Interviewer: The binder covers a patch of helices and cysteine-rich loops on an archaeal 4Fe-4S ferredoxin iron-sulfur binding domain protein.

The target is: MEIRIDEKLCKGCYICINFCPRKVFTISNELNDKGIYPSKPEKVELCTYCRICEFMCPDQAIVVIKK

The starting 94-residue minibinder is: QHRFMNSLKQNERMREKREKLERLVRENGEDAGFLEDLDEDSPEYREAMRLSMEFSDALDREDYREAKRALRDFAKYLKNPKIREAFIEILNAF

Computed backbone of the complex, before any changes:
């Protein structure tokens, strides 16, 4: 599985972190250009391709790609 | 035409409901997600996982009524009742 987060679009609402039943996402410890800690797909190996994160992201910043 | 105005209203309602959910999640931090005491071996966690996969399967079939139902049932395992309610409002507008 591959998960892409567009850091330029992400506003750090963390819906994806809270709604992922596999806890794939964490808060990055690096600021983006907007001074926000974006979401990071740290544990992508746990992803089951449910796509709730992609569906719910208000910024449309998340893409889940099945490999 | 009136169709354009109705479309704009529908889009605006979705935006407002998503913004409400976004604010509630930001305000509640760790209390926004799943029940914290759900073990991965628990029946509750296994049911939440099953429902998340039903949602994915329904999306692949373009069965949006079933996708909506699966996510509505999935929301029952969200810890915070205000966040659960806001999430369901999005599904109802879907």
């Amino acid at each position: 599985m591959e998960i892409r987060i567009d850091e330029k679009l992400c506003k750090g609402c963390y819906i994806c972190i809270n709604f992922c039943p596999r806890k794939v996402f964490t808060i990055s410890n690096e600021l983006n250009d907007k001074g926000i800690y974006p979401s990071k797909p740290e544990k992508v190996e746990l992803c089951t391709y449910c796509r709730i994160c992609e569906f719910m992201c208000p910024d449309q910043a998340i893409v889940v790609i099945k490999k | 035409q009136h169709r354009f105005m109705n479309s704009l209203k529908q889009n605006e309602r979705m935006r407002e409901k998503r913004e409400k959910l976004e604010r509630l999640v930001r305000e509640n931090g760790e209390d926004a997600g799943f029940l914290e005491d759900l073990d991965e071996d628990s029946p509750e966690y296994r049911e939440a996982m099953r429902l998340s996969m039903e949602f994915s399967d329904a999306l692949d079939r373009e069965d949006y009524r079933e996708a909506k139902r699966a996510l509505r049932d999935f929301a029952k395992y969200l810890k915070n009742p205000k966040i659960r309610e806001a999430f369901i409002e999005i599904l109802n507008a879907f």

How are its mutants judged?

Designer: Each is compared with the baseline, the best design so far, and only gains carry forward. All structures and binding effects come from computation, not measurement.

Interviewer: What about aspartate in place of binder Glu22, isoleucine in place of Val25, proline in place of Ala32 and glutamine in place of Phe87?

Designer: The originals touch target Cys13, Ile15, Asn18, Phe19 and Met56. This is a predicted loss. Gln87 still meets target Phe19 and Met56, but its polar amide probably suits them poorly.

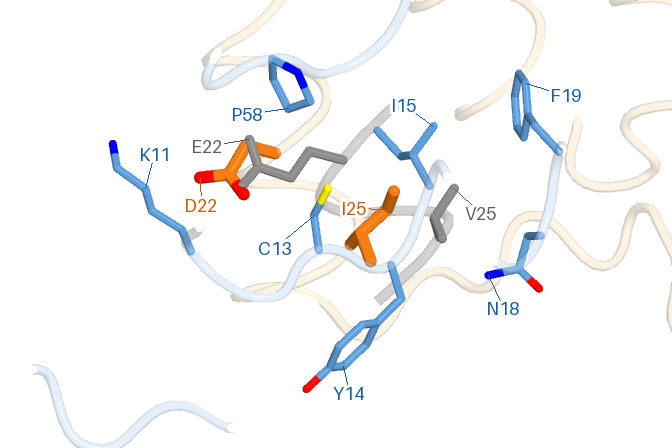
Binder Asp22 and Ile25 (orange; old side chains gray) near target Cys13, Ile15 and Pro58 (blue). Throughout, dashed lines are the polar contacts of just the one model drawn; some don't hold up in repeat predictions, and the text doesn't count them.

Interviewer: And arginine in place of Glu22, lysine in place of Arg26, and leucine in place of both Glu40 and Tyr45?

Designer: Glu22 and Arg26 touch target Cys13; Tyr45 hydrogen-bonds to target Pro21 and Arg22. The prediction is essentially unchanged, so the baseline stays. A new salt bridge to target Asp59 may offset the lost hydrogen bonds.

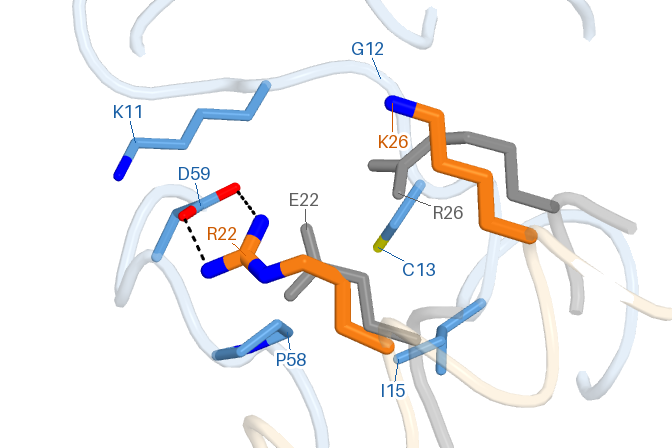
Binder Arg22 and Lys26 near target Cys13 and Asp59.

Interviewer: Leucine in place of binder Phe55, phenylalanine in place of Leu78 and tryptophan in place of Leu91?

Designer: Binder Phe55 rests against target Ile52 and the target's own Phe55; Leu78 meets target Phe19. The mutant comes out far behind in the prediction. Leu55 keeps only target Ile52, suggesting that ring-to-ring packing matters.

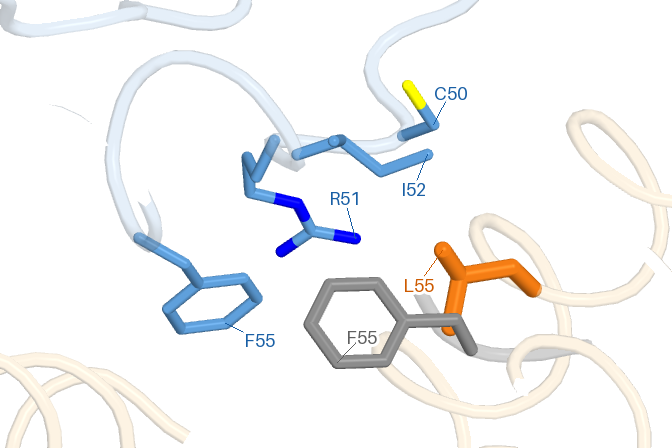
Binder Leu55 near target Ile52 and Phe55.

Interviewer: Glutamine in place of Arg26, methionine in place of binder Phe55 and tyrosine in place of Leu71?

Designer: The latter two originally cover target Ile52 and Phe55. This is computed to be very unfavorable. Both replacements lose the target's ring, and binder Ser56 loses its hydrogen bonds to target Arg51; either could hurt.

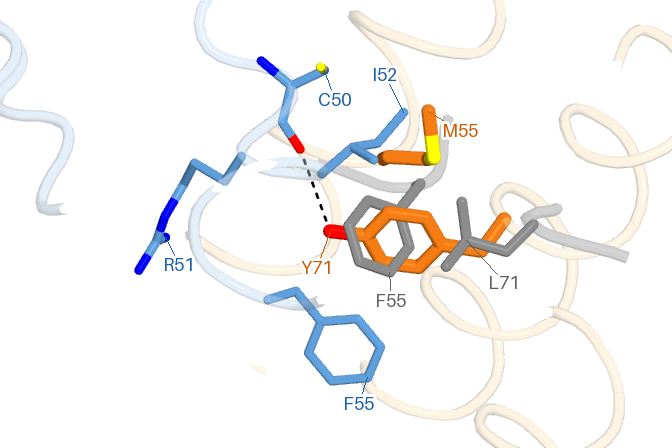
Binder Met55 and Tyr71 near target Cys50, Ile52 and Phe55.

Interviewer: Alanine in place of Val25, leucine in place of Phe34, aspartate in place of Glu40 and arginine in place of Leu59?

Designer: Phe34 spans target Phe19 through Pro21, and Leu59 touches target Arg51. The predicted loss is large. Likely reasons are that Leu34 only grazes its patch and Arg59 brings positive charge beside target Arg51, despite pairing with target Glu54.

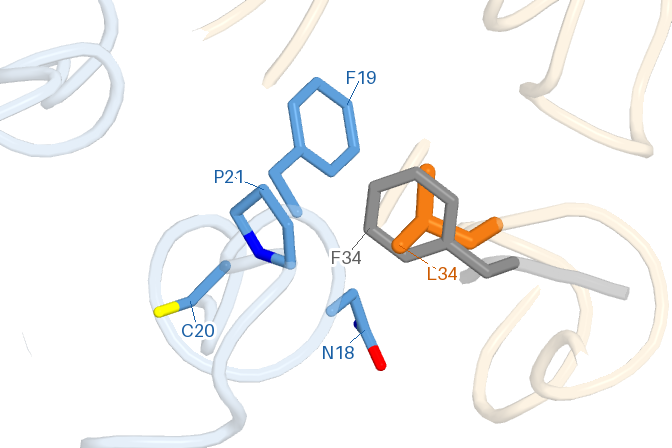
Binder Leu34 near target Phe19 and Pro21.

Interviewer: Isoleucine in place of both Glu22 and Leu71, with alanine in place of Phe74?

Designer: Glu22 touches target Cys13; the others cover target Pro21, Ile52 and Phe55. This mutant is predicted to bind more weakly. Ala74 loses contact and Ile71 keeps only target Ile52, probably outweighing Ile22's added packing.

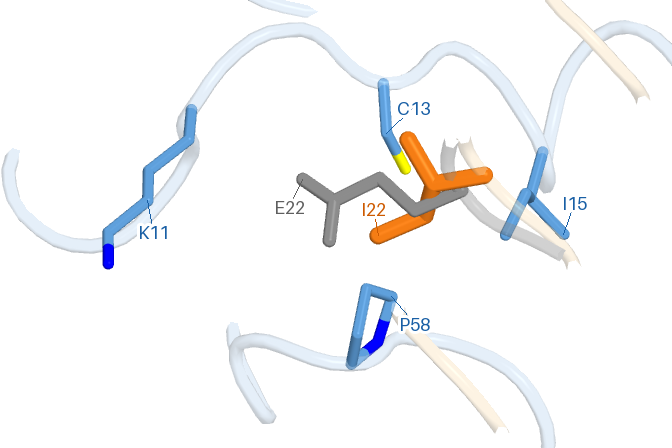
Binder Ile22 near target Cys13, Ile15 and Pro58.

Interviewer: Asparagine in place of Asp60, glutamine in place of Phe74, methionine in place of Phe87 and tryptophan in place of Phe94?

Designer: Asp60 forms a salt bridge with target Arg51; the rings cover target Phe19, Pro21, Ile52, Phe55 and Met56. The combination is computed to be unfavorable. The bridge becomes a hydrogen bond, Gln74 scarcely reaches the target and Met87 loses target Phe19, all plausible costs.

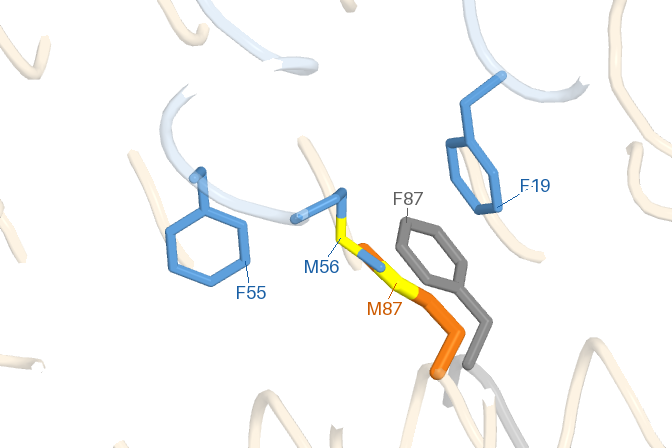
Binder Met87 near target Phe19 and Met56.

Interviewer: Methionine in place of Arg18, isoleucine in place of Asp60 and leucine in place of Phe74?

Designer: Arg18 touches target Pro58, Asp60 target Arg51, and Phe74 target Pro21 and Ile52. It comes out behind in the prediction, perhaps because isoleucine cannot pair with a charge and Leu74 falls short.

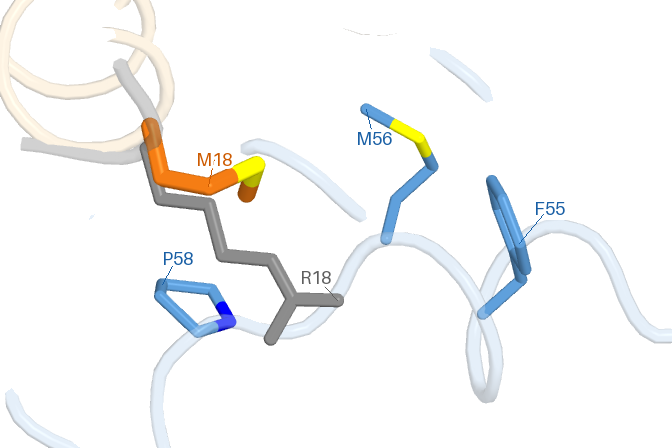
Binder Met18 near target Met56 and Pro58.

Interviewer: Leucine in place of Glu19, isoleucine in place of Leu59 and valine in place of Ile90?

Designer: Glu19 has no stable partner, Leu59 meets target Arg51 and Ile90 grazes target Met56. This is a predicted gain and becomes the baseline. Val90 settles against target Met56, while binder Met14 and Arg18 engage target Phe55. Closer packing may explain it, though no change is isolated.

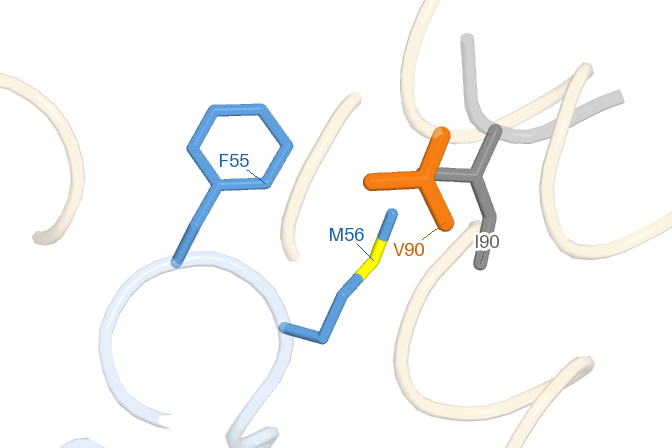
Binder Val90 near target Phe55 and Met56.

Interviewer: Tryptophan in place of both Arg26 and Leu78, threonine in place of Ala32 and glutamine in place of Met53?

Designer: Arg26 engages target Lys11 and Cys13; the others touch target Phe19, Asn18 and Thr48. Predicted binding is weaker. Thr32 and Gln53 add hydrogen bonds, which may not repay the loss of Arg26's contacts.

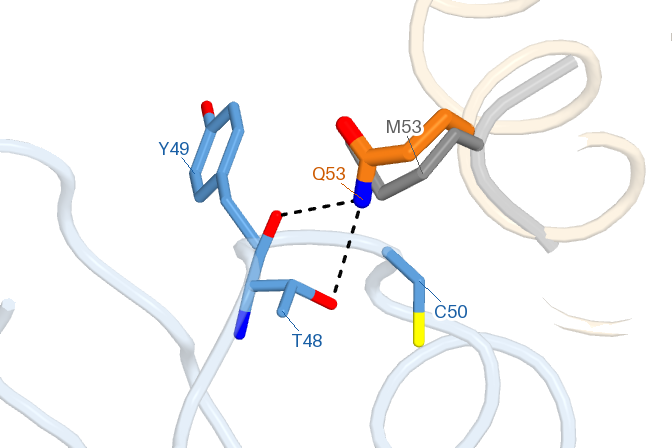
Binder Gln53 near target Thr48.

Interviewer: Tyrosine in place of Asp60, tryptophan in place of Leu78 and phenylalanine in place of Leu91?

Designer: The originals meet target Arg51, Phe19 and Phe55, respectively. The result is a large predicted loss. Trp78 and Phe91 keep their partners, but target Arg51 loses its salt bridge and its hydrogen bonds to binder Ser56, the likelier cause.

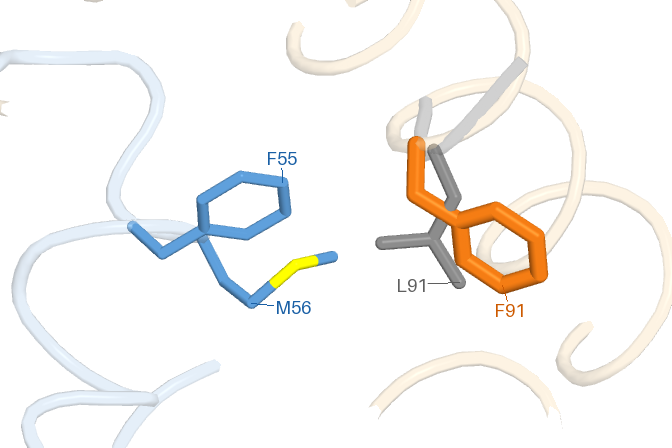
Binder Phe91 near target Phe55 and Met56.

Interviewer: Tryptophan in place of Met14, glutamate in place of Met53 and leucine in place of Phe94?

Designer: Met14 and Phe94 touch target Phe55; Met53 touches target Thr48. This is computed to be unfavorable. Glu53 disengages and binder Arg18 loses target Phe55 and Met56, apparently outweighing new salt bridges elsewhere.

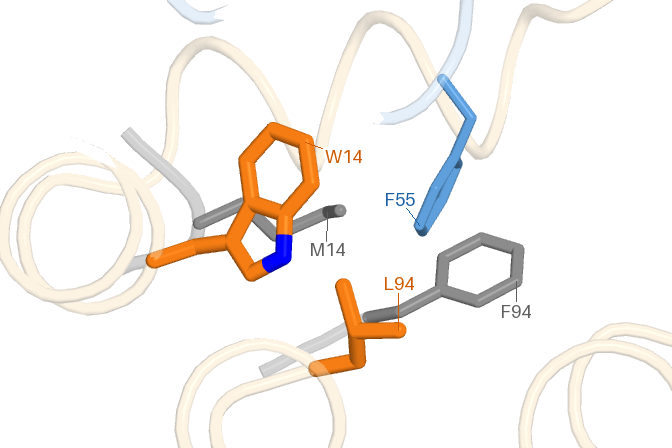
Binder Leu94 and Trp14 near target Phe55.

Interviewer: Serine in place of Asp39, aspartate in place of Glu47, glutamate in place of Ser52 and glutamine in place of Phe94?

Designer: Only Ser52 and Phe94 have stable partners, target Cys50 and Phe55. The mutant falls far behind in the prediction. Glu52 pairs with target Arg22 but may crowd the site, while packing around target Phe55 thins.

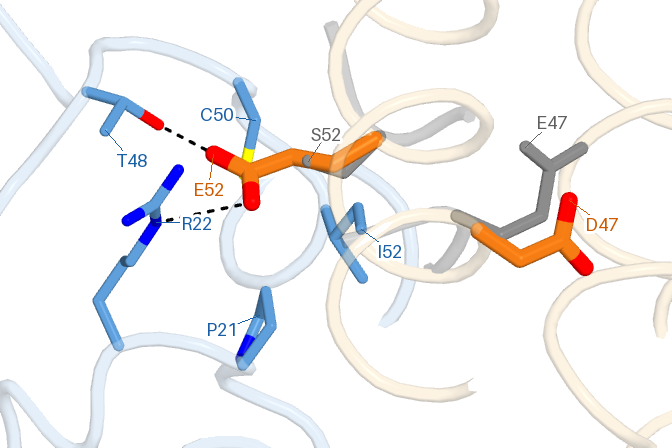
Binder Glu52 and Asp47, with target Arg22, Thr48 and Cys50.

Interviewer: Tyrosine in place of both His2 and Ser52, arginine in place of Glu22 and leucine in place of Ala32?

Designer: Ser52 touches target Cys50, Ala32 touches target Asn18, and Glu22 now pairs with target Lys11. It is predicted to bind much more weakly. Tyr52 reaches target Pro21 while binder Phe74 loses it, so bulk may displace neighbors.

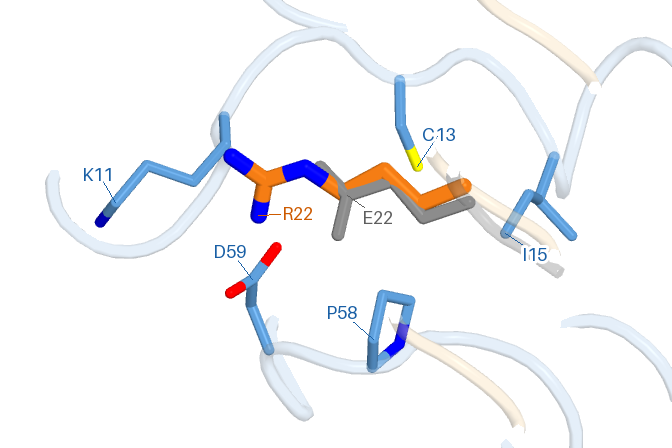
Binder Arg22 near target Lys11 and Asp59.

Interviewer: Alanine in place of both Glu22 and Ser52, isoleucine in place of Glu30 and phenylalanine in place of Leu91?

Designer: Glu22 pairs with target Lys11 but lies near target Asp59. Glu30 lacks a partner; Ser52 and Leu91 touch target Cys50 and Phe55. This comes out ahead in the prediction and becomes the baseline. Ile30 reaches target Ile17 and Ile27, and Ala22 removes a like-charge pairing; both plausibly help.

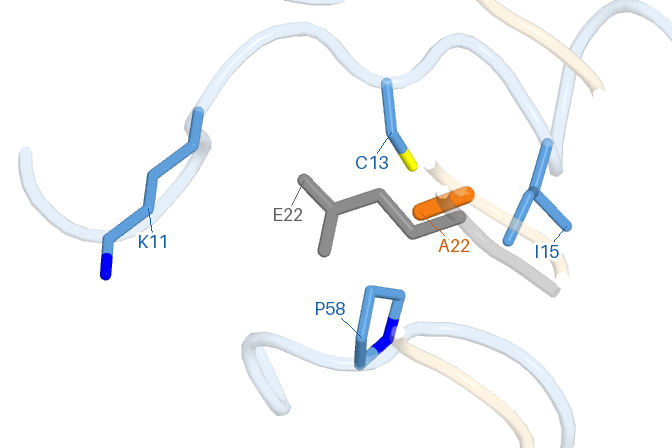
Binder Ala22 near target Cys13 and Asp59.

Interviewer: Leucine in place of His2, aspartate in place of Arg18, methionine in place of Glu36 and valine in place of Phe91?

Designer: Arg18 hydrogen-bonds to the backbone of target Phe55, which Phe91 also touches; the others only graze the target. This is a predicted loss. The shorter Asp18 and Val91 both lose that residue, a likely cause.

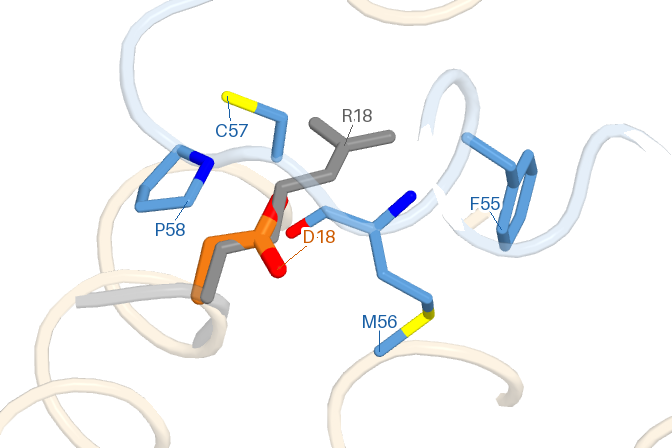
Binder Asp18 near target Phe55 and Pro58.

Interviewer: Methionine in place of Leu19, tyrosine in place of binder Phe55, leucine in place of Phe87 and isoleucine in place of Phe91?

Designer: Leu19 touches target Pro58; the rings cover target Phe19, Ile52, Phe55 and Met56. The set is computed to be strongly unfavorable. Met19 and binder Met5 lose contacts, but the other replacements keep theirs, so contacts explain this only partly.

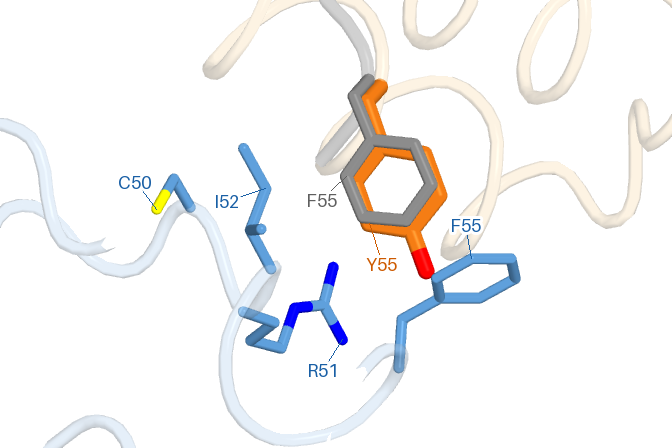
Binder Tyr55 near target Ile52 and Phe55.

Interviewer: Which design is best overall?

Designer: The current baseline, predicted to bind much more tightly than the start. It carries Leu19, Ala22, Ile30, Ala52, Ile59, Val90 and Phe91.

Its sequence is: QHRFMNSLKQNERMREKRLKLARLVRENGIDAGFLEDLDEDSPEYREAMRLAMEFSDAIDREDYREAKRALRDFAKYLKNPKIREAFIEVFNAF

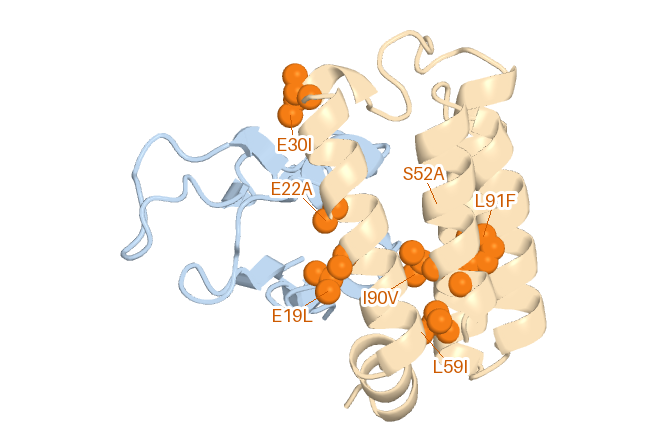
The final complex, target pale blue and binder pale orange, with changed side chains as orange spheres.

Interviewer: What does this target want from a binder?

Designer: The changes come in groups, so individual roles are inferred. The predictions favor hydrophobic cover over target Phe19, Ile52, Phe55 and Met56, supplied by binder Phe55, Leu71, Phe74, Leu78, Phe87, Val90 and Phe91. Binder Phe34 and Ile30 extend that cover to target Pro21, Ile17 and Ile27.

They also favor specific polar anchors: binder Asp60 and Ser56 holding target Arg51, and binder Arg18 reaching the backbone of target Phe55. Small side chains suit binder positions 22 and 52. The predictions disfavor bulk at 52, losing the acid at 60, positive charge beside target Arg51, and trading interface phenylalanines for smaller or polar residues.